# Redesigning a Helical Minibinder for FlgN

A lone tyrosine stands out on the face of FlgN considered here, the only aromatic residue in a site made mostly of leucines, valines, asparagines and acids. The target is the flagellar protein FlgN from Bacillaceae, a chaperone that helps export parts of the flagellum. The binder is a 75-residue minibinder that meets it with its first and third helices.

Target sequence: METVQMTSLLERLLQSHTDLLSLGERKTEVLKSGDMKSLDVLLKEEDLQVKRLQQIEKERLVKFVNVTLGDVLEQVEEPQKERLLNLQNRLINIYDDLKDRNQLNQVLLEQSLQYVNMSLSMMQPQSEHVTYNQTKKNPYHNNAASLFDSKA

Starting binder sequence: PSESESGEELLEGRKAQEGLVELKKFVPYALGKIAELKSEEEREELREEVEEYKENALEIVDEVLDRLLEMIDSA

This is the structural model for those sequences.
């Protein structure tokens, strides 16, 4: 019975996912503010945390070949069973929170790219394939520096 | 329900975010170069720089880089 090793592993996984969620929350604020220097720093911090998570997962696969948490739960007695179930529930919840946070951050990233693309398009309306609605635009007017000043 | 795929999803989104960081630096740089083009040699050099960037970038930034190429050709 490997209950102590499984409990320690789950606690480390939970902490790793918690650290990643915290990074994801900071990333949301940075994407909203457009602070690319801070985003770059956060991405480097995330690299280290992802590598740590991958090492924990490798350890799990080596130590628990073909053994699931469900298998361990059927073999343990109270109070350790209750502890493992609590850790499992917390892992499920933080995994869902992390997934939701990553989806939000992806949307914010896509919006930032759309803004850049639209800003460039407004500088050269004649270069777009679909320009029928804006045939009277003055190209020199659209290249005013104010188009670039609106975002940082 | 820990899955090994959570690491891969993070890595995929991560590269897109790196691309945004670099693009936000590259676009103002390229626009400044376009504004100062004086010769066909300078135009071709800038076009090659953008094409090389595009070869190493993710597809999500291709549309922006293609617009820069169009602006280079129209300048």
């Amino acid at each position: 019975m490997e209950t102590v090793q499984m409990t320690s592993l789950l606690e480390r996984l939970l902490q790793s996912h918690t650290d990643l969620l915290s990074l994801g929350e900071r990333k949301t604020e940075v994407l909203k503010s457009g602070d690319m220097k801070s985003l770059d720093v956060l991405l480097k911090e995330e690299d280290l945390q992802v590598k740590r998570l991958q090492q924990i997962e490798k350890e799990r696969l080596v130590k628990f070949v073909n053994v699931t948490l469900g298998d361990v739960l059927e073999q343990v007695e109270e109070p350790q069973k209750e502890r493992l179930l609590n850790l499992q529930n917390r892992l499920i919840n933080i995994y869902d929170d992390l997934k939701d946070r990553n989806q939000l951050n992806q949307v914010l990233l896509e919006q930032s790219l759309q803004y850049v693309n639209m800003s460039l398009s407004m500088m050269q309306p004649q270069s777009e394939h679909v320009t029928y609605n804006q045939t009277k635009k003055n190209p020199y007017h659209n290249n005013a520096a104010s188009l670039f000043d609106s975002k940082a | 329900p820990s899955e090994s795929e959570s690491g891969e999803e993070l890595l995929e989104g991560r590269k897109a975010q790196e691309g945004l960081v670099e693009l936000k630096k590259f676009v103002p740089y390229a626009l400044g170069k376009i504004a100062e083009l004086k010769s066909e040699e300078e135009r071709e050099e800038l076009r090659e720089e953008v094409e090389e960037y595009k070869e190493n970038a993710l597809e999500i930034v291709d549309e922006v880089l293609d617009r820069l190429l169009e602006m280079i050709d129209s300048a």

The tyrosine is the target's Y95, and in the starting model the binder's S6 rests against it. Nearby, the target offers a greasy patch (L20, V50, L53), an acidic edge (D40, E46, D47) and a basic residue (K27). Further along lies a second greasy stretch (L113, V116, L120, M123), with polar N117, S121 and Q124 beside it.

Every structure and every ranking below is a model's prediction; nothing here was observed in an experiment. Each mutant is built on the template, meaning the best design so far, and compared with it. A mutant that outperforms the template replaces it.

## L10Y

Q: Binder residue L10, on helix 1, packs against the target's L20 and V50. The substitution L10Y swaps a greasy side chain for an aromatic one with a hydroxyl group. How does the mutant compare?

A: It outperforms the template in silico by a wide margin, so Y10 is carried forward. The contacts don't explain the size of the gain: Y10 keeps V50 but loses L20, the binder shifts in its modelled pose, and V64 on helix 3 lets go of the target's N117. What tyrosine brings is an aromatic ring that can also hydrogen-bond, which may suit a site where greasy and polar residues mix.

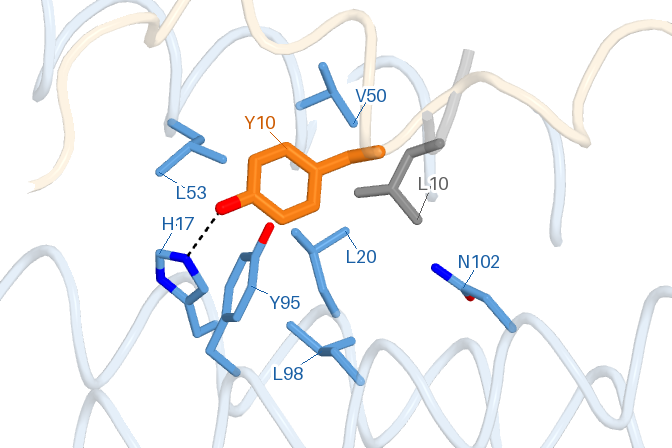
Close-up of L10Y, with the old side chain in gray, the new one in orange and target residues including L20, V50 and Y95 in blue. Each close-up shows one of several predicted models, with close polar atoms joined by dashes; the discussion ignores those that don't recur across predictions.

## P1T/R67F

Q: P1, in the loop at the binder's start, has no lasting contact with the target. R67, on helix 3, lies against L120 and S121 and hydrogen-bonds to Q124. What happens when P1T and R67F are made together?

A: The mutant underperforms in silico, and badly; the template stays. T1 is as idle as P1 was, while F67 keeps only S121. Elsewhere V27 gains L120, but V64 loses its backbone hydrogen bond to N117 and M71 loses M123. A likely reason is that phenylalanine cannot replace arginine's hydrogen bond to Q124, though the pair alone does not prove which substitution matters.

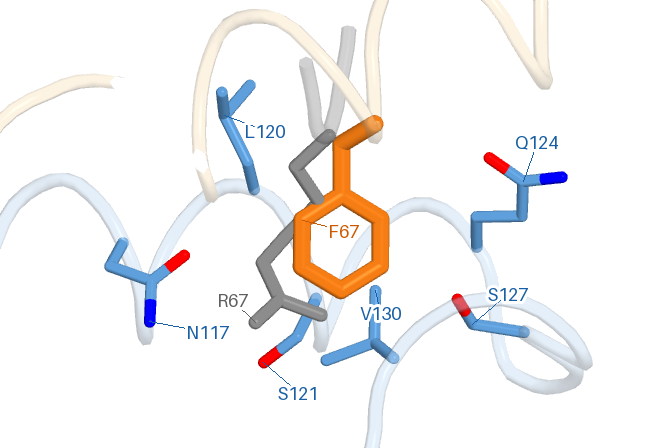
Close-up of R67F, with target residues including N117, L120, S121 and Q124.

## L11F/L68F/M71Q

Q: In the template, L11 on helix 1 has no steady partner on the target. On helix 3, L68 packs against L120, and M71 covers L120, M123 and Q124. The mutant combines L11F, L68F and M71Q. Does it hold its place?

A: It underperforms the template by a large margin in silico, and the model does not settle on a reliable placement, so there are no new contacts to interpret. Glutamine is a more polar neighbor for L120 and M123 than methionine, which may contribute. The three substitutions cannot be told apart, and the template is unchanged.

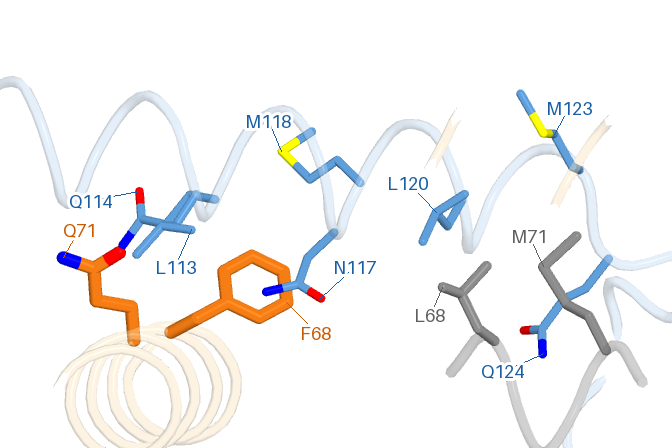
Close-up of M71Q and L68F laid onto the template's pose, with target residues including L120, M123 and Q124.

## Q17I/K24P/L31E

Q: All three positions lie on helix 1. Q17 hydrogen-bonds to K27 and packs on K27, L43 and L109; K24 rests on M36 and V116; L31 sits against L120 and M123. What do Q17I, K24P and L31E do together?

A: In silico the template outperforms this mutant by far, and is kept. No trustworthy pose emerges, so the fate of each contact is unknown. One plausible factor is L31E, which would place a negative charge where leucine meets two greasy residues, but the other two substitutions could be just as much to blame.

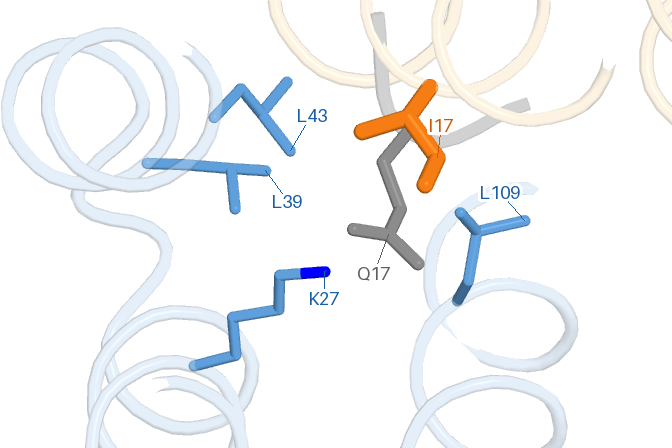
Close-up of Q17I laid onto the template's pose, with the target's K27, L39, L43 and L109.

## R67F

Q: Here R67F is made alone. In the template, R67 packs on L120 and S121 and hydrogen-bonds to Q124. Can an aromatic ring do the same job?

A: Far from it, by this prediction: the mutant heavily underperforms in silico, and the template remains. The model gives no dependable position for F67. Since nothing else changes, the loss belongs to this substitution. Phenylalanine has neither arginine's charge nor its ability to hydrogen-bond, and the polar surroundings of S121 and Q124 probably make that costly.

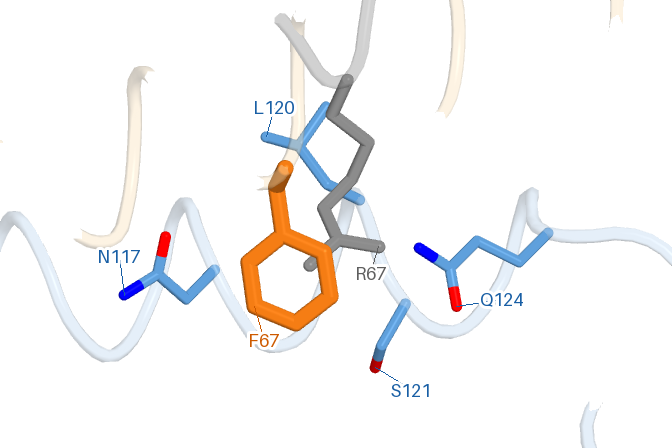
Close-up of R67F as a single substitution, with the target's N117, L120, S121 and Q124.

## G13L

Q: G13, on helix 1, only grazes the target's Q106. The substitution G13L adds a greasy side chain at this spot. Does the added contact help?

A: The mutant gains contact yet underperforms by a large margin in silico. L13 reaches both N102 and Q106, and V64 picks up N117, while M71 loses M123 and the whole pose shifts. These contacts do not account for so large a drop. The template keeps its glycine.

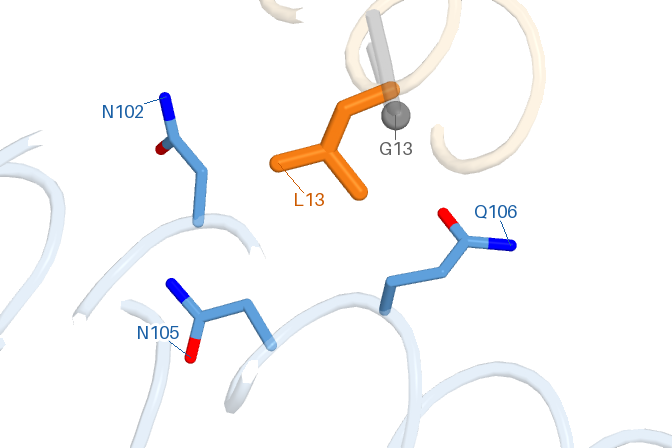
Close-up of G13L, with the old binder laid onto the new pose and the target's N102, N105 and Q106.

## R14Y

Q: R14, on helix 1, faces the acidic edge. It forms salt bridges with E46 and D47, packs on L43 and hydrogen-bonds to that residue's backbone. How does R14Y fare?

A: Much worse: it underperforms the template in silico by a wide margin, and R14 stays. Y14 still touches L43, E46 and D47, Y10 gains L98, and E63 and V64 gain contacts with N117, though V64's backbone hydrogen bond to N117 is lost. The likely cost is charge, since tyrosine is neutral and cannot pair with two acids as arginine does.

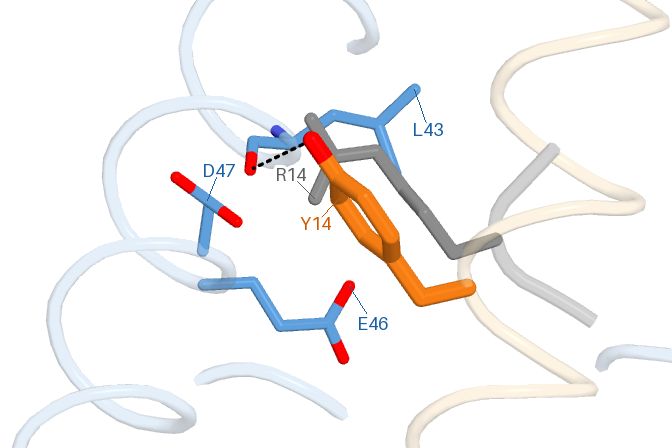
Close-up of R14Y, with the target's L43, E46 and D47.

## Q17W/V21F

Q: Q17 hydrogen-bonds to K27 and packs on K27, L43 and L109. One turn along helix 1, V21 packs on L39 and D40. What follows from enlarging both, with Q17W and V21F?

A: In silico the double mutant underperforms the template heavily, and the model offers no firm placement for it. Both new side chains are much bulkier than the old ones, so crowding is a reasonable guess, but it is only a guess. The template is unchanged.

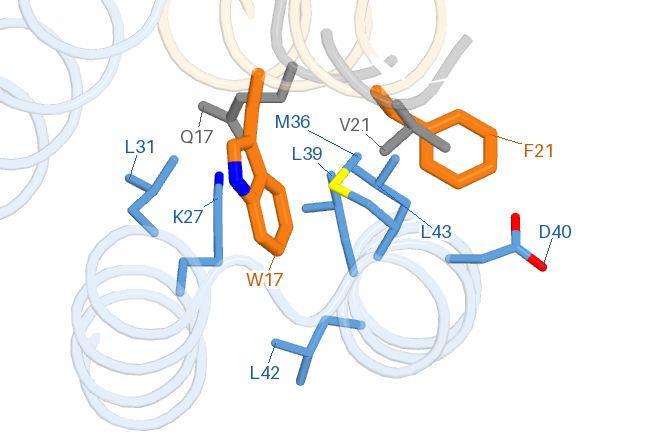
Close-up of Q17W and V21F, with target residues including K27, L39, D40 and L43.

## S2N/L31A/M71K

Q: S2, near the start of helix 1, has no steady target contact. L31 packs on L120 and M123, and M71 covers L120, M123 and Q124. The mutant carries S2N, L31A and M71K. Is the second greasy stretch still covered?

A: Only in part, and the mutant underperforms by far in silico. A31 just brushes M123. K71 packs on S121 and M123 and hydrogen-bonds to the backbone of L120, S121 and M123. R14 now packs on D47 and V27 on V116 and L120, while E63 loses its packing on N117 and V64 its backbone hydrogen bond there. Alanine's small size probably leaves L120 less covered, but the trio cannot be separated. The template stays.

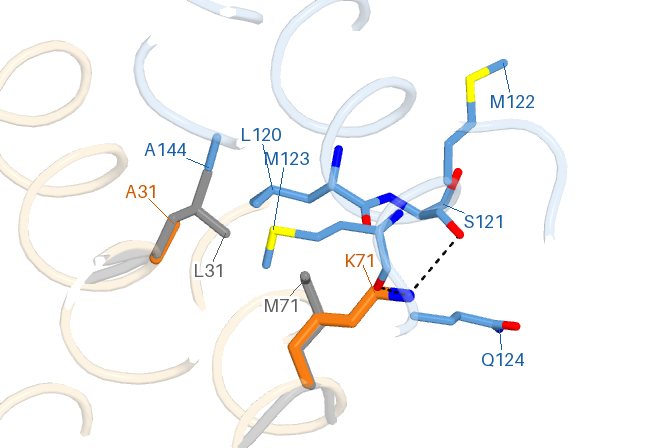
Close-up of M71K and L31A, with the old binder laid onto the new pose and target residues including L120, S121 and M123.

## E63R

Q: E63, on helix 3, packs on the target's N117. What does reversing its charge with E63R do?

A: The mutant greatly underperforms the template in silico, and no convincing pose is found. This is a single substitution, so the loss is its own, but the one contact E63 makes, with a neutral asparagine, does not explain it. The template keeps E63.

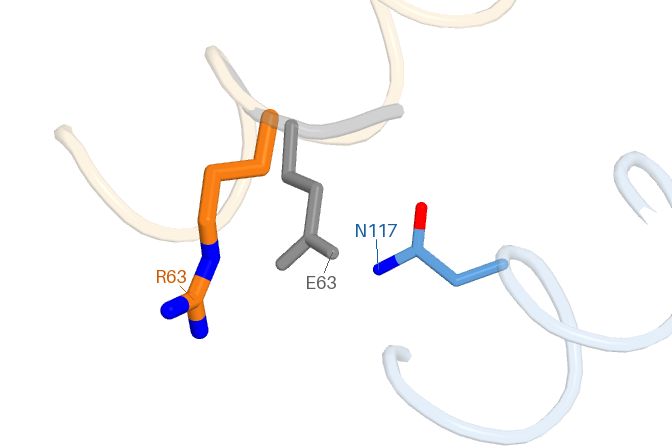
Close-up of E63R laid onto the template's pose, with the target's N117.

## S2D/E9V/V21L

Q: Neither S2 nor E9 has a steady partner on the target, whereas V21 packs on L39 and D40. How does the combination of S2D, E9V and V21L compare?

A: It is another mutant that underperforms by a large margin in silico, with no pose to rely on. V21L is the only substitution at a residue that was touching the target, yet that does not make it the culprit. The contacts give no explanation, and the template carries on.

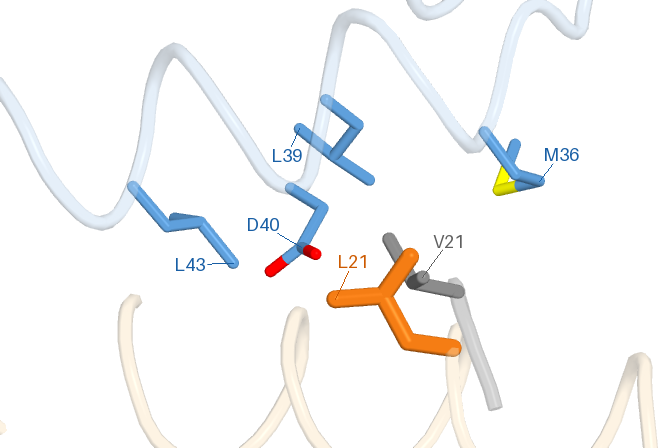
Close-up of V21L, with the target's M36, L39, D40 and L43.

## I60Q

Q: I60, on helix 3, packs on L113. The substitution I60Q puts a polar side chain there. Does the interface tolerate it?

A: Not fully: the mutant underperforms in silico, plainly though not drastically. Q60 holds no steady contact with the target. E3 gains the target's R60 and Y10 gains L98, without making up the deficit. Glutamine is probably too polar to replace isoleucine against a leucine. I60 is retained.

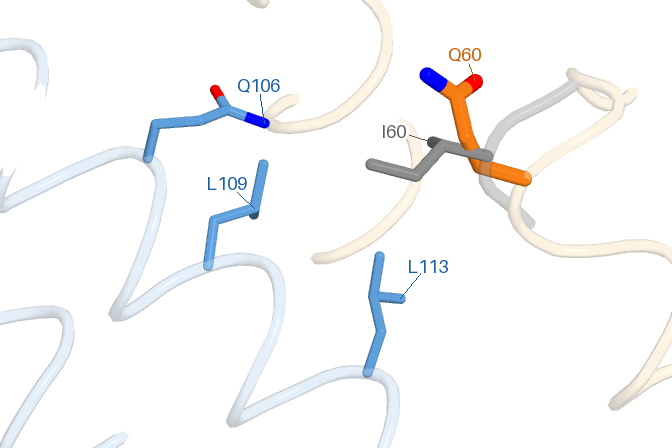
Close-up of I60Q, with the target's Q106, L109 and L113.

## E18R/K24H

Q: E18, on helix 1, sits near the target's D47, so two negative charges face each other. K24 packs on M36 and V116. What do E18R and K24H bring?

A: This mutant outperforms the template in silico by a clear margin and becomes the new template, with R18 and H24 joining Y10. R18 forms a salt bridge with D47 and packs on L43. H24 keeps M36 but drops V116; R14 loses its hydrogen bond to the backbone of L43, and M71 loses M123. Swapping a repulsion for an attraction at position 18 is the likeliest benefit, though K24H was never tested apart from it.

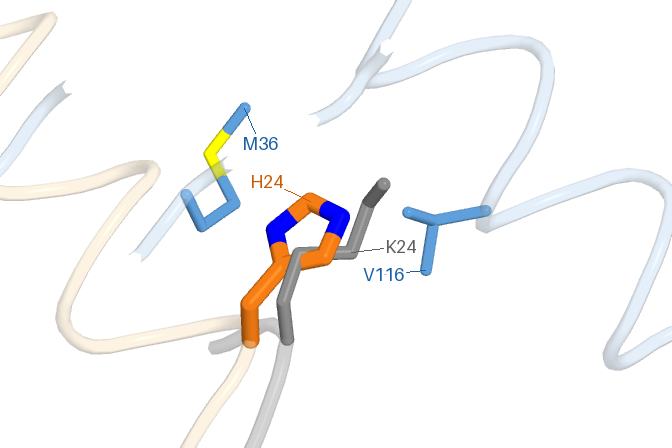
Close-up of K24H, with the target's M36 and V116.

## G13L on the current template

Q: G13 now grazes both N102 and Q106. With R18 and H24 in the background, how does G13L compare?

A: It performs about level with the template in silico, so nothing is carried forward. L13 packs firmly on N102 and Q106, but Q17 loses L109. The same substitution did far worse on the earlier template, so its predicted effect depends on the background; the contacts don't show why.

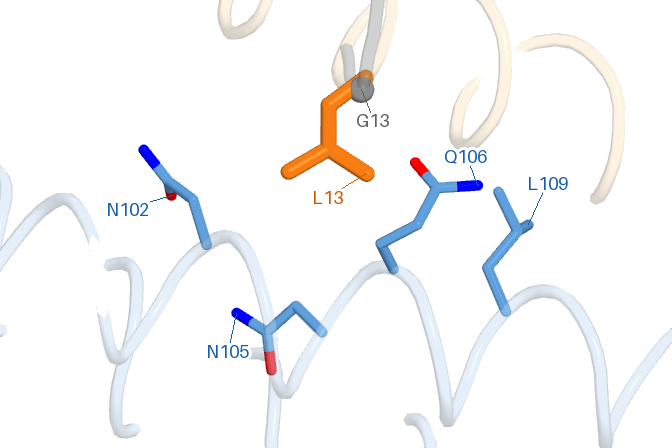
Close-up of G13L on the current template, with the target's N102, N105, Q106 and L109.

## Y10W/V21T

Q: In the current template, Y10 hydrogen-bonds to E46 and packs on E46 and N102, while V21 packs on L39 and D40. What do Y10W and V21T change?

A: The mutant underperforms by far in silico despite touching more of the target. W10 packs on L20, E46, V50 and N102, and T21 keeps both of V21's partners. What disappears is the hydrogen bond to E46, a possible reason for the loss, although V21T may share in it. Y10 and V21 stay.

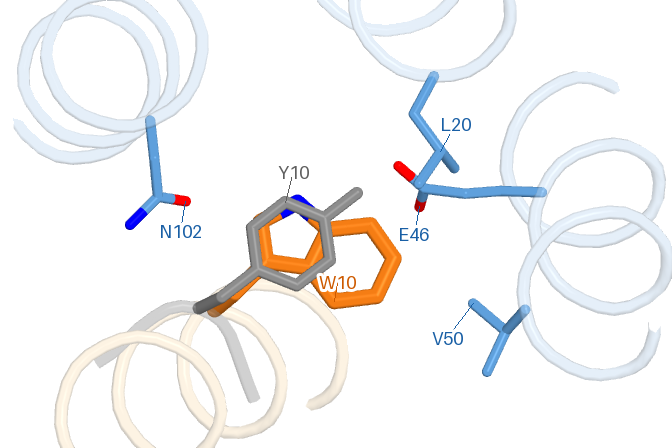
Close-up of Y10W, with the target's L20, E46, V50 and N102.

## Y10N/R14H/Q17W

Q: Y10 bonds to E46 and packs on E46 and N102. R14 packs on E46 and has salt bridges to E46 and D47. Q17 bonds to K27 and packs on K27, L43 and L109. What happens when Y10N, R14H and Q17W replace all three?

A: The template outperforms this mutant by a wide margin in silico. N10 merely skims N102, and H14 packs on L43 and D47 without a salt bridge. W17 spreads over K27, L31, L39, L43, N105 and L109 but no longer hydrogen-bonds to K27. R18 gains a salt bridge with D40, and A16 loses L109. Broad packing by W17 apparently does not repay the lost polar and charged pairings, though no single substitution can be blamed.

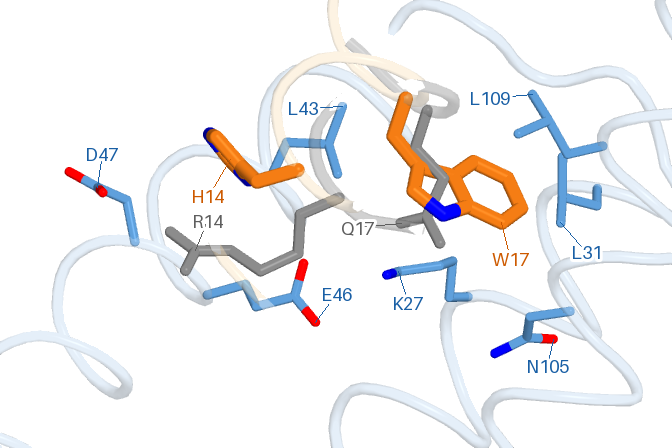
Close-up of Q17W and R14H, with target residues including K27, L43, E46, D47 and L109.

## P1S/G7W/E63P

Q: P1 now packs on the target's H17, G7 on helix 1 just grazes Y95, and E63 packs on N117. How does the mutant with P1S, G7W and E63P compare?

A: It outperforms the template in silico by a clear margin, and all three substitutions are carried forward. W7 packs on L20, V50 and L53. S1 has no steady contact, P63 only skims N117, and R14 now has the like charge of K27 close by. The large aromatic side chain over the greasy patch is the likeliest source of the gain, but the trio was not split.

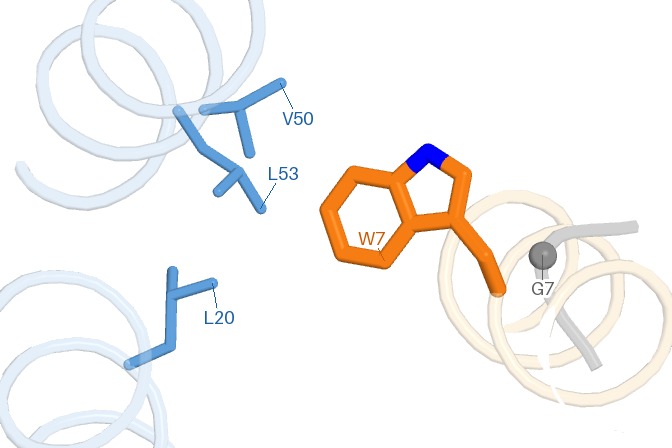
Close-up of G7W, with the target's L20, V50 and L53.

## The overall best

This last mutant is the overall best, and it outperforms the starting design by a wide margin in silico. It carries P1S, G7W, L10Y, E18R, K24H and E63P.

Final binder sequence: SSESESWEEYLEGRKAQRGLVELHKFVPYALGKIAELKSEEEREELREEVEEYKENALEIVDPVLDRLLEMIDSA

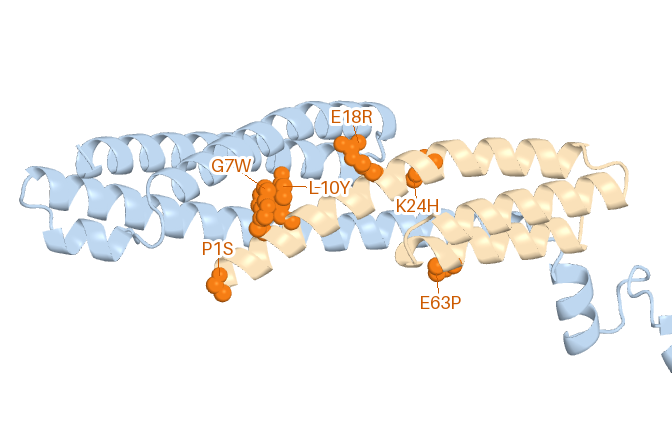
The whole final complex, with the target in pale blue, the binder in pale orange and the side chains that differ from the start as orange spheres.

## What this target wants from a binder

The predictions favor a first helix that matches the target patch by patch. At position 7, a large aromatic side chain suits L20, V50 and L53, though its gain came in company. At position 10, tyrosine has the firmest support, since it won alone; tryptophan and asparagine lost there, each alongside other substitutions.

Facing the acidic edge, the predictions favor positive charge. R14 pairs with E46 and D47, and tyrosine alone in its place does much worse. R18 pairs with D47, where glutamate had faced a like charge. Q17 is best left to bond with K27: isoleucine and tryptophan both appear only in losing combinations. The same caution covers V21, where phenylalanine, leucine and threonine all lose in company.

On helix 3, R67 should stay able to hydrogen-bond to N117 and Q124; phenylalanine fails there even alone. I60 should stay greasy against L113. L31, L68 and M71 cover the second greasy stretch, and replacing them never helped, though never in isolation. At position 63, arginine is predicted to be harmful, while proline is at least tolerated within a winning trio.

What to avoid, then, is negative charge near D47, loss of the basic residue at 14, and an aromatic ring at 67. Added contact is no guarantee either: leucine at 13 touches more of the target, yet its predicted effect runs from strongly harmful to neutral depending on the background.